# Editing a minibinder against YoeB

The starting design is a 63-residue minibinder that sets two helices and a short strand against the bacterial endoribonuclease YoeB.

Target sequence: MAAQSSLSGLHPRDAVFHPEFQEDLIFWVETDRKTALRAFRLIEEIVRDPYSGIGKPEPLRYLAPNTWSRRLTQEHRIVYLVSDDRIDFLQARYHY

Starting binder: MTKKEQLKKLLKILLDEIEGLSGVIAFIDEDGELVDLSEIKEKYKNKSINELIDKYLEEKEEQ

This is the structural model for those sequences.
């Protein structure tokens, strides 16, 4: 009885990129190509399965319901909000 | 401001390259409204992510 993420397999989620996330990605493109490329791969992985995969997905329940992070580097994370029909990408720098 | 706008547009093209995912990709501005990328998508279609990054950095240095 594993119905918990089956709804995401019925139709794809939209990816919505917020301004702060956009600026953070520009930062990585300008300063560290390797990290920028990893961020693009993480975005793809997150949309496909927001709850498992590379970068040690972890819920940030103390911030808000359905908010998750993945490790981008040792000091930086991608922070995203998961809904049934979309994923909102919020930040890609910091998160102490 | 024109420079910041160009950078944001190039970033949105880079994120659109991921559009091969099975979902719709949307960009919102600081007012929360969807950004129209149709003209820029045509200009940069068929480019790899690394080519787009190279173009972005080249154009930034010329500024």
């Amino acid at each position: 009885m594993a119905a918990q993420s089956s709804l995401s397999g019925l139709h794809p989620r939209d990816a919505v990129f917020h301004p702060e996330f956009q600026e953070d990605l520009i930062f990585w493109v300008e300063t560290d190509r390797k990290t920028a490329l990893r961020a693009f791969r993480l975005i793809e992985e997150i949309v496909r399965d927001p709850y498992s995969g590379i970068g040690k997905p972890e819920p940030l329940r103390y911030l808000a319901p359905n908010t998750w992070s993945r490790r981008l580097t040792q000091e930086h994370r991608i922070v995203y909000l998961v809904s049934d029909d979309r994923i909102d990408f919020l930040q890609a720098r910091y998160h102490y | 401001m024109t420079k910041k706008e160009q950078l944001k547009k190039l970033l949105k093209i880079l994120l659109d390259e991921i559009e091969g995912l099975s979902g719709v990709i949307a960009f919102i501005d600081e007012d929360g409204e969807l950004v129209d990328l149709s003209e820029i998508k045509e200009k940069y279609k068929n480019k790899s992510i690394n080519e787009l990054i190279d173009k972005y950095l080249e154009e930034k240095e010329e500024q």

The binder's strand pairs with the target's through backbone hydrogen bonds to target Ala15 and Phe17. Its first helix lays leucines and an isoleucine over a hydrophobic surface that includes target Leu25, Ile26 and Phe40, while its second reaches target Glu30, Arg33 and Leu37.

Nothing here is measured: the structures and binding effects are a prediction model's presumably sensible guesses. Each trial edits the running best binder, initially the starting design.

## 1. What comes of alanine 26 to leucine and isoleucine 49 to valine?

Predicted affinity is about the same, so the starting design stays. On the binder's strand, Leu26 keeps the backbone bonds and adds contact with target Val16. In the second helix, the smaller Val49 still reaches target Leu37 and Phe40.

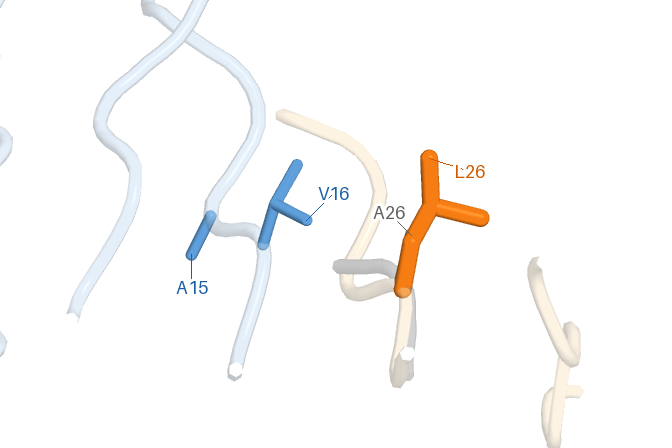
Alanine 26 to leucine near target Ala15 and Val16, with the old side chain gray, the new one orange and target residues blue. Throughout, dashed lines are the polar contacts of just the one model drawn; a bond that most other predictions lack is treated as absent in the text.

## 2. How about leucine 21 to isoleucine and isoleucine 28 to glutamate?

Computed binding hardly moves, and neither edit is kept. The binder's Glu28 trades contact with target His18 for a salt bridge to Arg86, but also approaches the target's negative Asp88. Its loop residue Ile21 holds target Val47 and loses Glu44. Gains and losses may cancel.

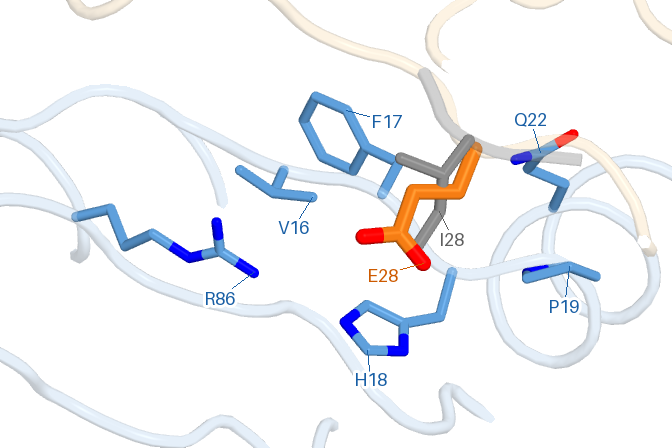
Isoleucine 28 to glutamate near target Val16, His18 and Arg86.

## 3. What follows isoleucine 28 to threonine, aspartate 29 to glutamate and isoleucine 53 to lysine?

Predicted affinity is lower, and the edits are dropped. Binder Ile28 had rested against target Val16 and His18, and Ile53 against Val29 and Arg33, while Asp29 only grazed Pro19. Losing two hydrophobic side chains may hurt, but the edited binder cannot be placed reliably enough to tell.

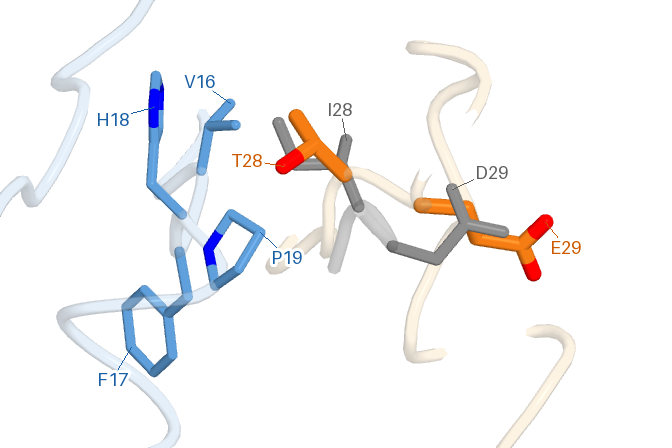
Isoleucine 28 to threonine and aspartate 29 to glutamate near target Val16, His18 and Pro19.

## 4. What about glutamine 6 to lysine, lysine 12 to alanine and glutamate 58 to lysine?

Computed binding goes up, making this the running best. None of these helix positions touches the target steadily, before or after. Elsewhere, binder Gly23 gains a backbone hydrogen bond with target Arg13, and binder Ile53 leaves target Val29. The contacts do not clearly explain the gain.

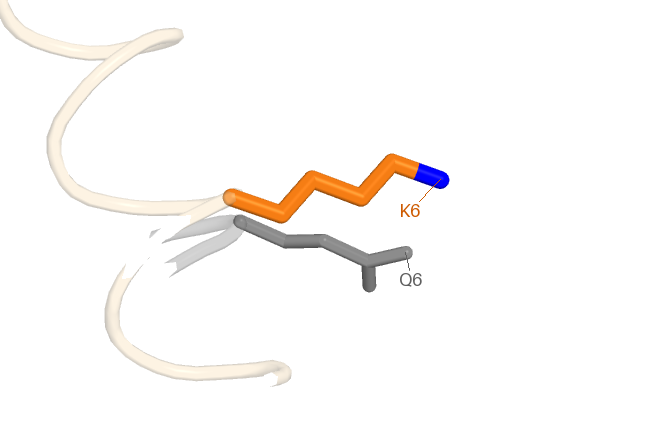
Glutamine 6 to lysine, with no target residue close enough to draw.

## 5. How do leucine 15 to valine and tyrosine 56 to methionine fare?

The calculation strongly disfavors the pair, which is discarded. Binder Leu15 has no steady contact in the running best, but Tyr56 lies against target Val29 and hydrogen-bonds to Glu30. Methionine lacks tyrosine's hydroxyl, a possible cause, though no trustworthy placement emerges to check it.

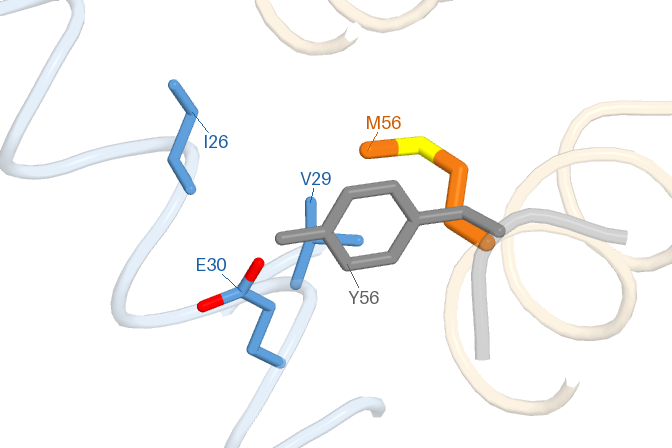
Tyrosine 56 to methionine near target Ile26, Val29 and Glu30.

## 6. What comes of lysine 4 to arginine and glutamate 30 to glutamine?

Predicted affinity is much higher, and this becomes the running best. In the binder's loop, Glu30 had sat near the target's negative Glu23. Neutral Gln30 keeps the contact with target Pro19 without that repulsion. Binder position 4 makes no steady contact either way, but neighboring Lys3 now touches target Ile26. Charge relief is plausible, although the edits are not tested separately.

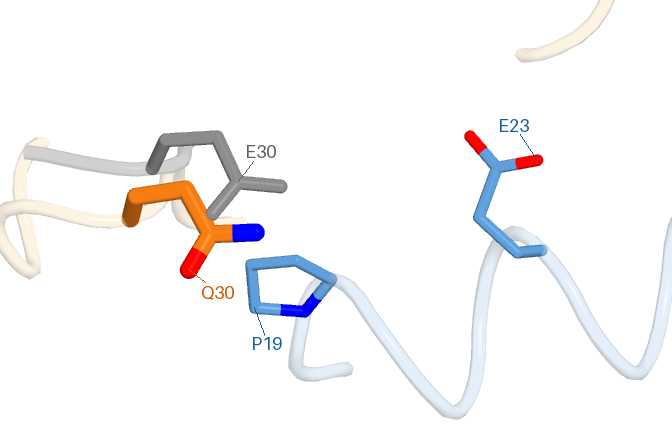
Glutamate 30 to glutamine near target Pro19 and Glu23.

## 7. What follows alanine 12 to lysine, valine 24 to isoleucine and glutamine 30 to glutamate?

Computed binding goes down sharply, so the running best stands. The binder's restored Glu30 loses target Pro19 and brings back a possibly unwelcome charge. Its loop residue Ile24 keeps valine's contacts with target Asp14 and Ala15, and its Lys12 makes no lasting contact. Binder Leu14 also loses target Phe17 and Ile43.

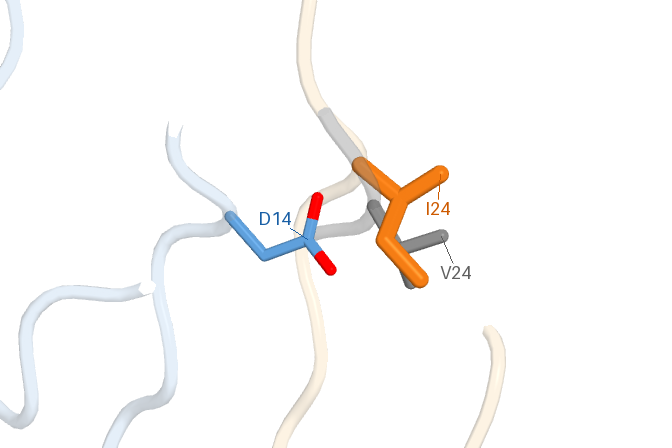
Valine 24 to isoleucine beside target Asp14.

## 8. How about aspartate 16 to serine, valine 24 to isoleucine and glutamine 30 to glutamate?

This set is strongly disfavored by the calculation and is dropped. Binder position 16, in the first helix, has no steady partner either way. Again binder Glu30 loses target Pro19 while Ile24 preserves valine's contacts. Either recurring edit could be responsible.

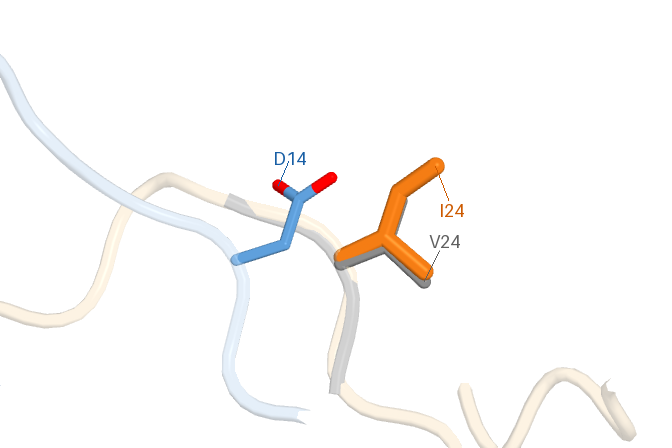
Valine 24 to isoleucine, shown with target Asp14.

## 9. What about isoleucine 18 to tryptophan, phenylalanine 27 to tyrosine and glutamine 30 to arginine?

Predicted affinity is far lower, and nothing carries forward. In the binder's first helix, bulky Trp18 gains target Phe40 and Arg41 but loses Val47. Binder Tyr27 keeps the old ring's partners, while Arg30 leaves target Pro19. The extra bulk may unsettle the helix, whose Leu10 loses target Leu25.

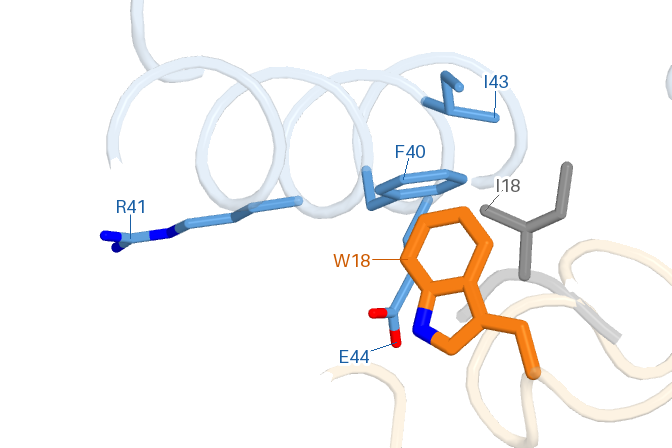
Isoleucine 18 to tryptophan near target Phe40, Arg41, Ile43 and Glu44, with the old binder laid onto the new pose.

## 10. How do valine 24 to isoleucine and serine 38 to asparagine fare?

Computed binding drops steeply, leaving the running best in place. Binder loop position 38 has no steady contact, and Ile24 keeps valine's partners, but nearby Leu21 loses target Arg48. With binder Gln30 intact this time, suspicion shifts toward isoleucine's extra carbon.

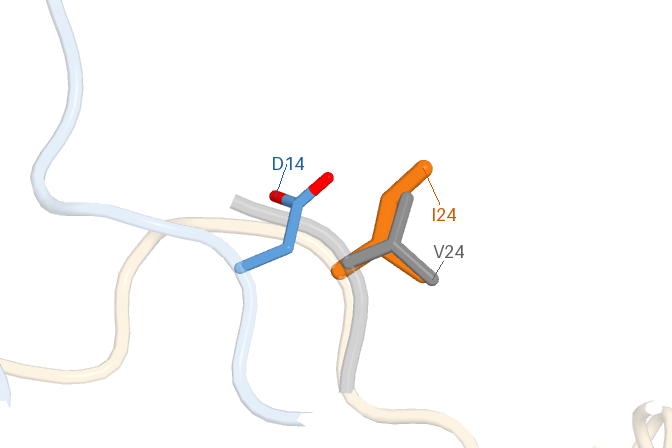
Valine 24 to isoleucine next to target Asp14.

## 11. What comes of valine 24 to isoleucine and aspartate 36 to asparagine?

Predicted affinity is again much lower, and both edits are dropped. Neither loop position changes its contacts, with position 36 making no steady ones. However, binder Ile18 loses target Ile43, and binder Leu21 trades Glu44 and Arg48 for Val47. Perhaps the larger side chain disturbs how the loop sits.

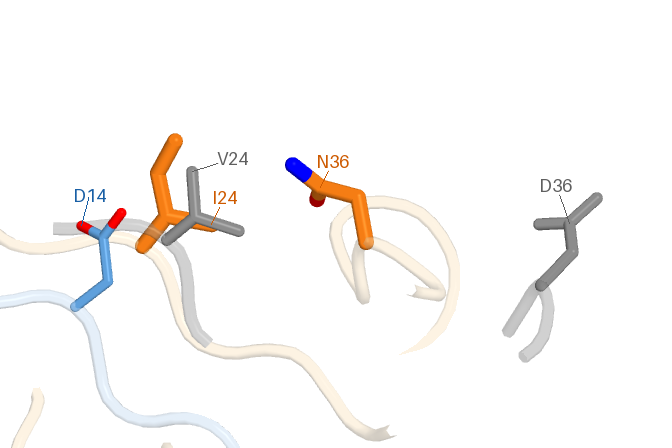
Valine 24 to isoleucine and aspartate 36 to asparagine, with target Asp14.

## 12. What follows lysine 3 to tyrosine, isoleucine 28 to tyrosine and isoleucine 53 to methionine?

The calculation heavily disfavors this set, so it is not kept. Binder Tyr3 loses lysine's salt bridge to target Glu23 and hydrogen bond to Gln22. On the strand, Tyr28 loses target His18 and the backbone bond with Phe17. Binder Met53 touches more of the target, apparently without making up for those losses.

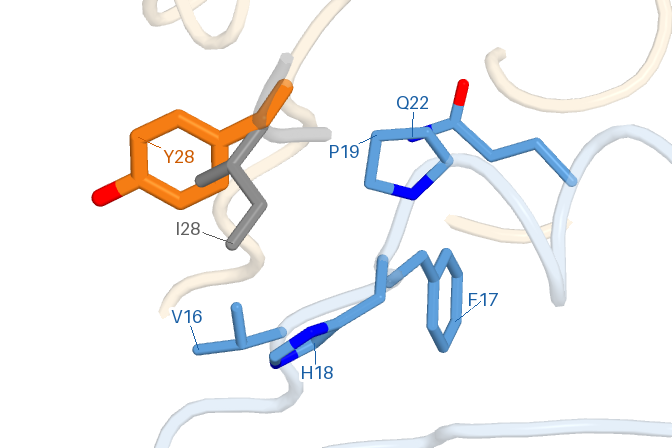
Isoleucine 28 to tyrosine near target Val16, Phe17, His18 and Gln22.

## 13. How about phenylalanine 27 to leucine and aspartate 36 to asparagine?

Computed binding goes far down, and the running best holds. Binder Leu27 still meets target Phe17 and Gln22, and position 36 remains without a partner. Leucine may fill the space less well than a flat aromatic ring, though the asparagine also appeared in trial 11 and cannot be cleared.

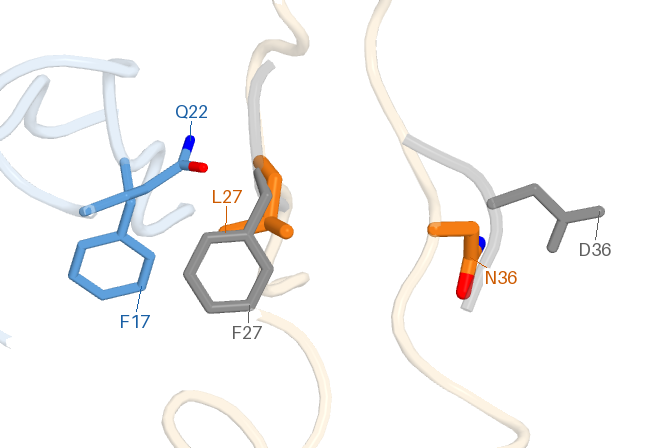
Phenylalanine 27 to leucine and aspartate 36 to asparagine, with target Phe17 and Gln22.

## 14. What about lysine 3 to serine, alanine 26 to glutamate and aspartate 54 to phenylalanine?

Much lower predicted affinity rules this set out. Salt bridges vanish from both binder helices: Lys3 had paired with target Glu23, and Asp54 with target Arg33. Neither replacement holds a contact. Binder Glu26 keeps the strand's backbone bonds, but the binder shifts position, possibly because those charge pairs helped anchor it.

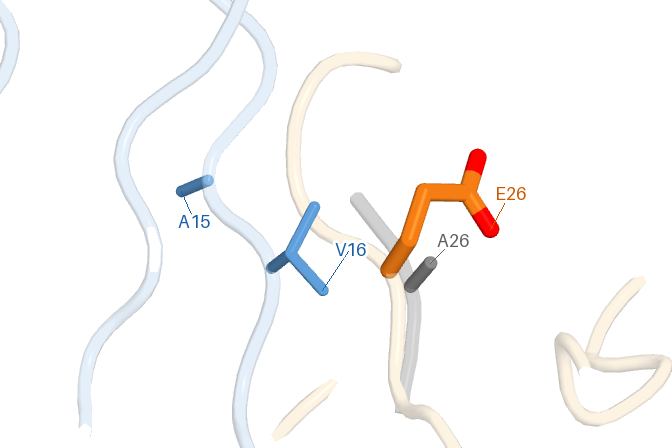
Alanine 26 to glutamate near target Ala15 and Val16.

## 15. How do alanine 12 to lysine and valine 24 to isoleucine fare?

The pair is strongly disfavored by the calculation and is set aside. This repeats trial 7 without its glutamate, so a large loss does not require that charge. Neither edited position changes contacts, and although binder Lys3 slips off target Ile26, the size of the drop is unexplained.

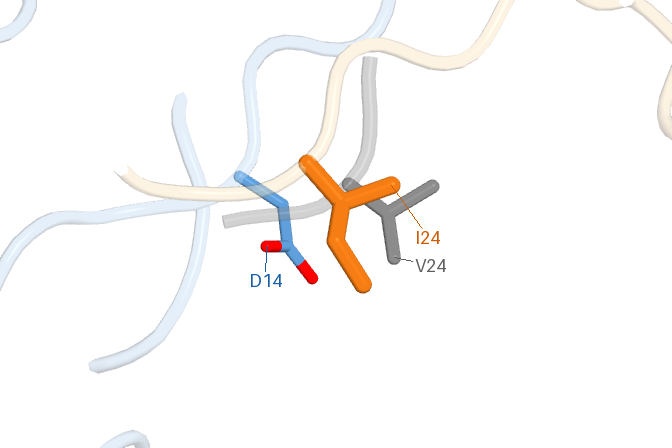
Valine 24 to isoleucine alongside target Asp14.

## 16. What comes of lysine 6 to tyrosine, phenylalanine 27 to glutamine and isoleucine 49 to glutamate?

Computed binding falls a long way, and no edit is kept. In the running best, Lys6 now touches target Ile26 and forms a salt bridge with target Glu30; tyrosine does neither. Binder Gln27 only brushes target Phe17 and Gln22. Binder Glu49 gives up target Leu37 and Phe40 and sits near the target's negative Glu44. Each change could contribute.

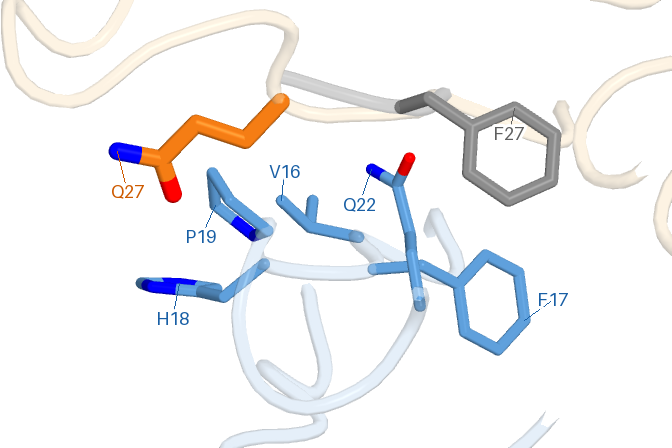
Phenylalanine 27 to glutamine near target Phe17 and Gln22.

## 17. What follows glycine 23 to serine and isoleucine 53 to leucine?

Predicted affinity is far lower, so the running best stays. Binder Ser23 keeps the backbone bond with target Arg13, and binder Leu53 adds target Val29 and Arg33 to its contact with Leu37. These contacts do not explain the loss. The loop may need a backbone shape that glycine adopts more easily.

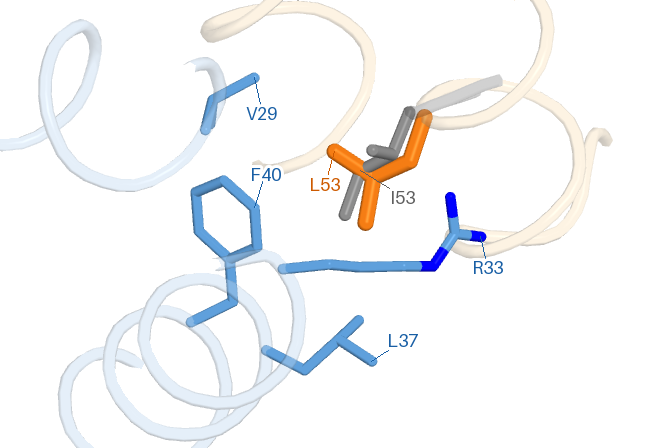
Isoleucine 53 to leucine near target Val29, Arg33 and Leu37.

## 18. How about isoleucine 25 to arginine and phenylalanine 27 to tyrosine?

Computed binding goes down markedly, and the pair is discarded. Both binder strand residues had touched target Phe17. Now Arg25 has no steady contact, and Tyr27 retains only target Gln22. Making this hydrophobic pair more polar probably uncovers the target's ring.

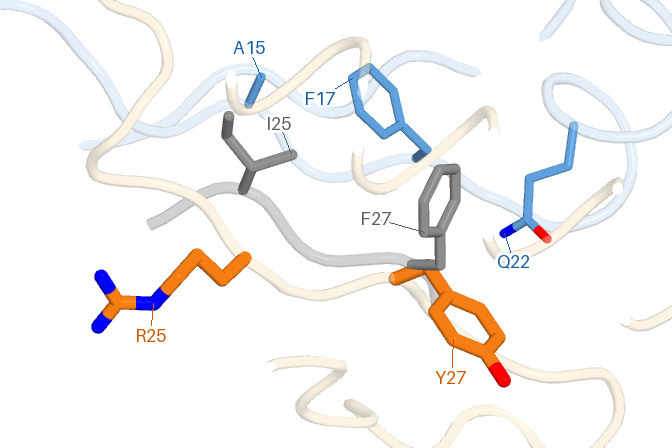
Phenylalanine 27 to tyrosine and isoleucine 25 to arginine near target Ala15, Phe17 and Gln22.

## What YoeB wants from a binder

The best design overall comes from trial 6, with far higher predicted affinity than the start and a confidently modelled interface. It carries lysine 4 to arginine, glutamine 6 to lysine, lysine 12 to alanine, glutamate 30 to glutamine and glutamate 58 to lysine.

Final binder: MTKREKLKKLLAILLDEIEGLSGVIAFIDQDGELVDLSEIKEKYKNKSINELIDKYLKEKEEQ

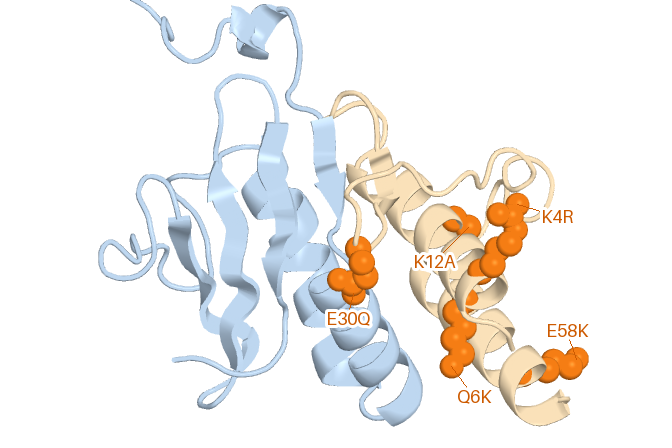
The final complex, with the target pale blue, the binder pale orange and side chains that differ from the start as orange spheres.

Because the edits come in groups, preferences at single positions are inferences. The predictions favor a binder whose residues 23 to 28 form backbone hydrogen bonds with the target, with Ile25 and Phe27 covering target Phe17. Hydrophobic binder residues Leu10, Leu14, Ile18 and Ile49 cover the target's helices.

Around that core, they favor complementary polar groups on the binder: lysines at 3 and 6 for target Glu23 and Glu30, Asp54 for target Arg33, Tyr56 to hydrogen-bond with target Glu30, and neutral glutamine at 30 beside target Pro19.

They disfavor sets of edits that remove those salt bridges, put charge into the hydrophobic core, replace binder Phe27 or enlarge binder Gly23 or Val24. Even a seemingly mild edit is best avoided in that loop: every design with isoleucine at 24 has much lower predicted affinity.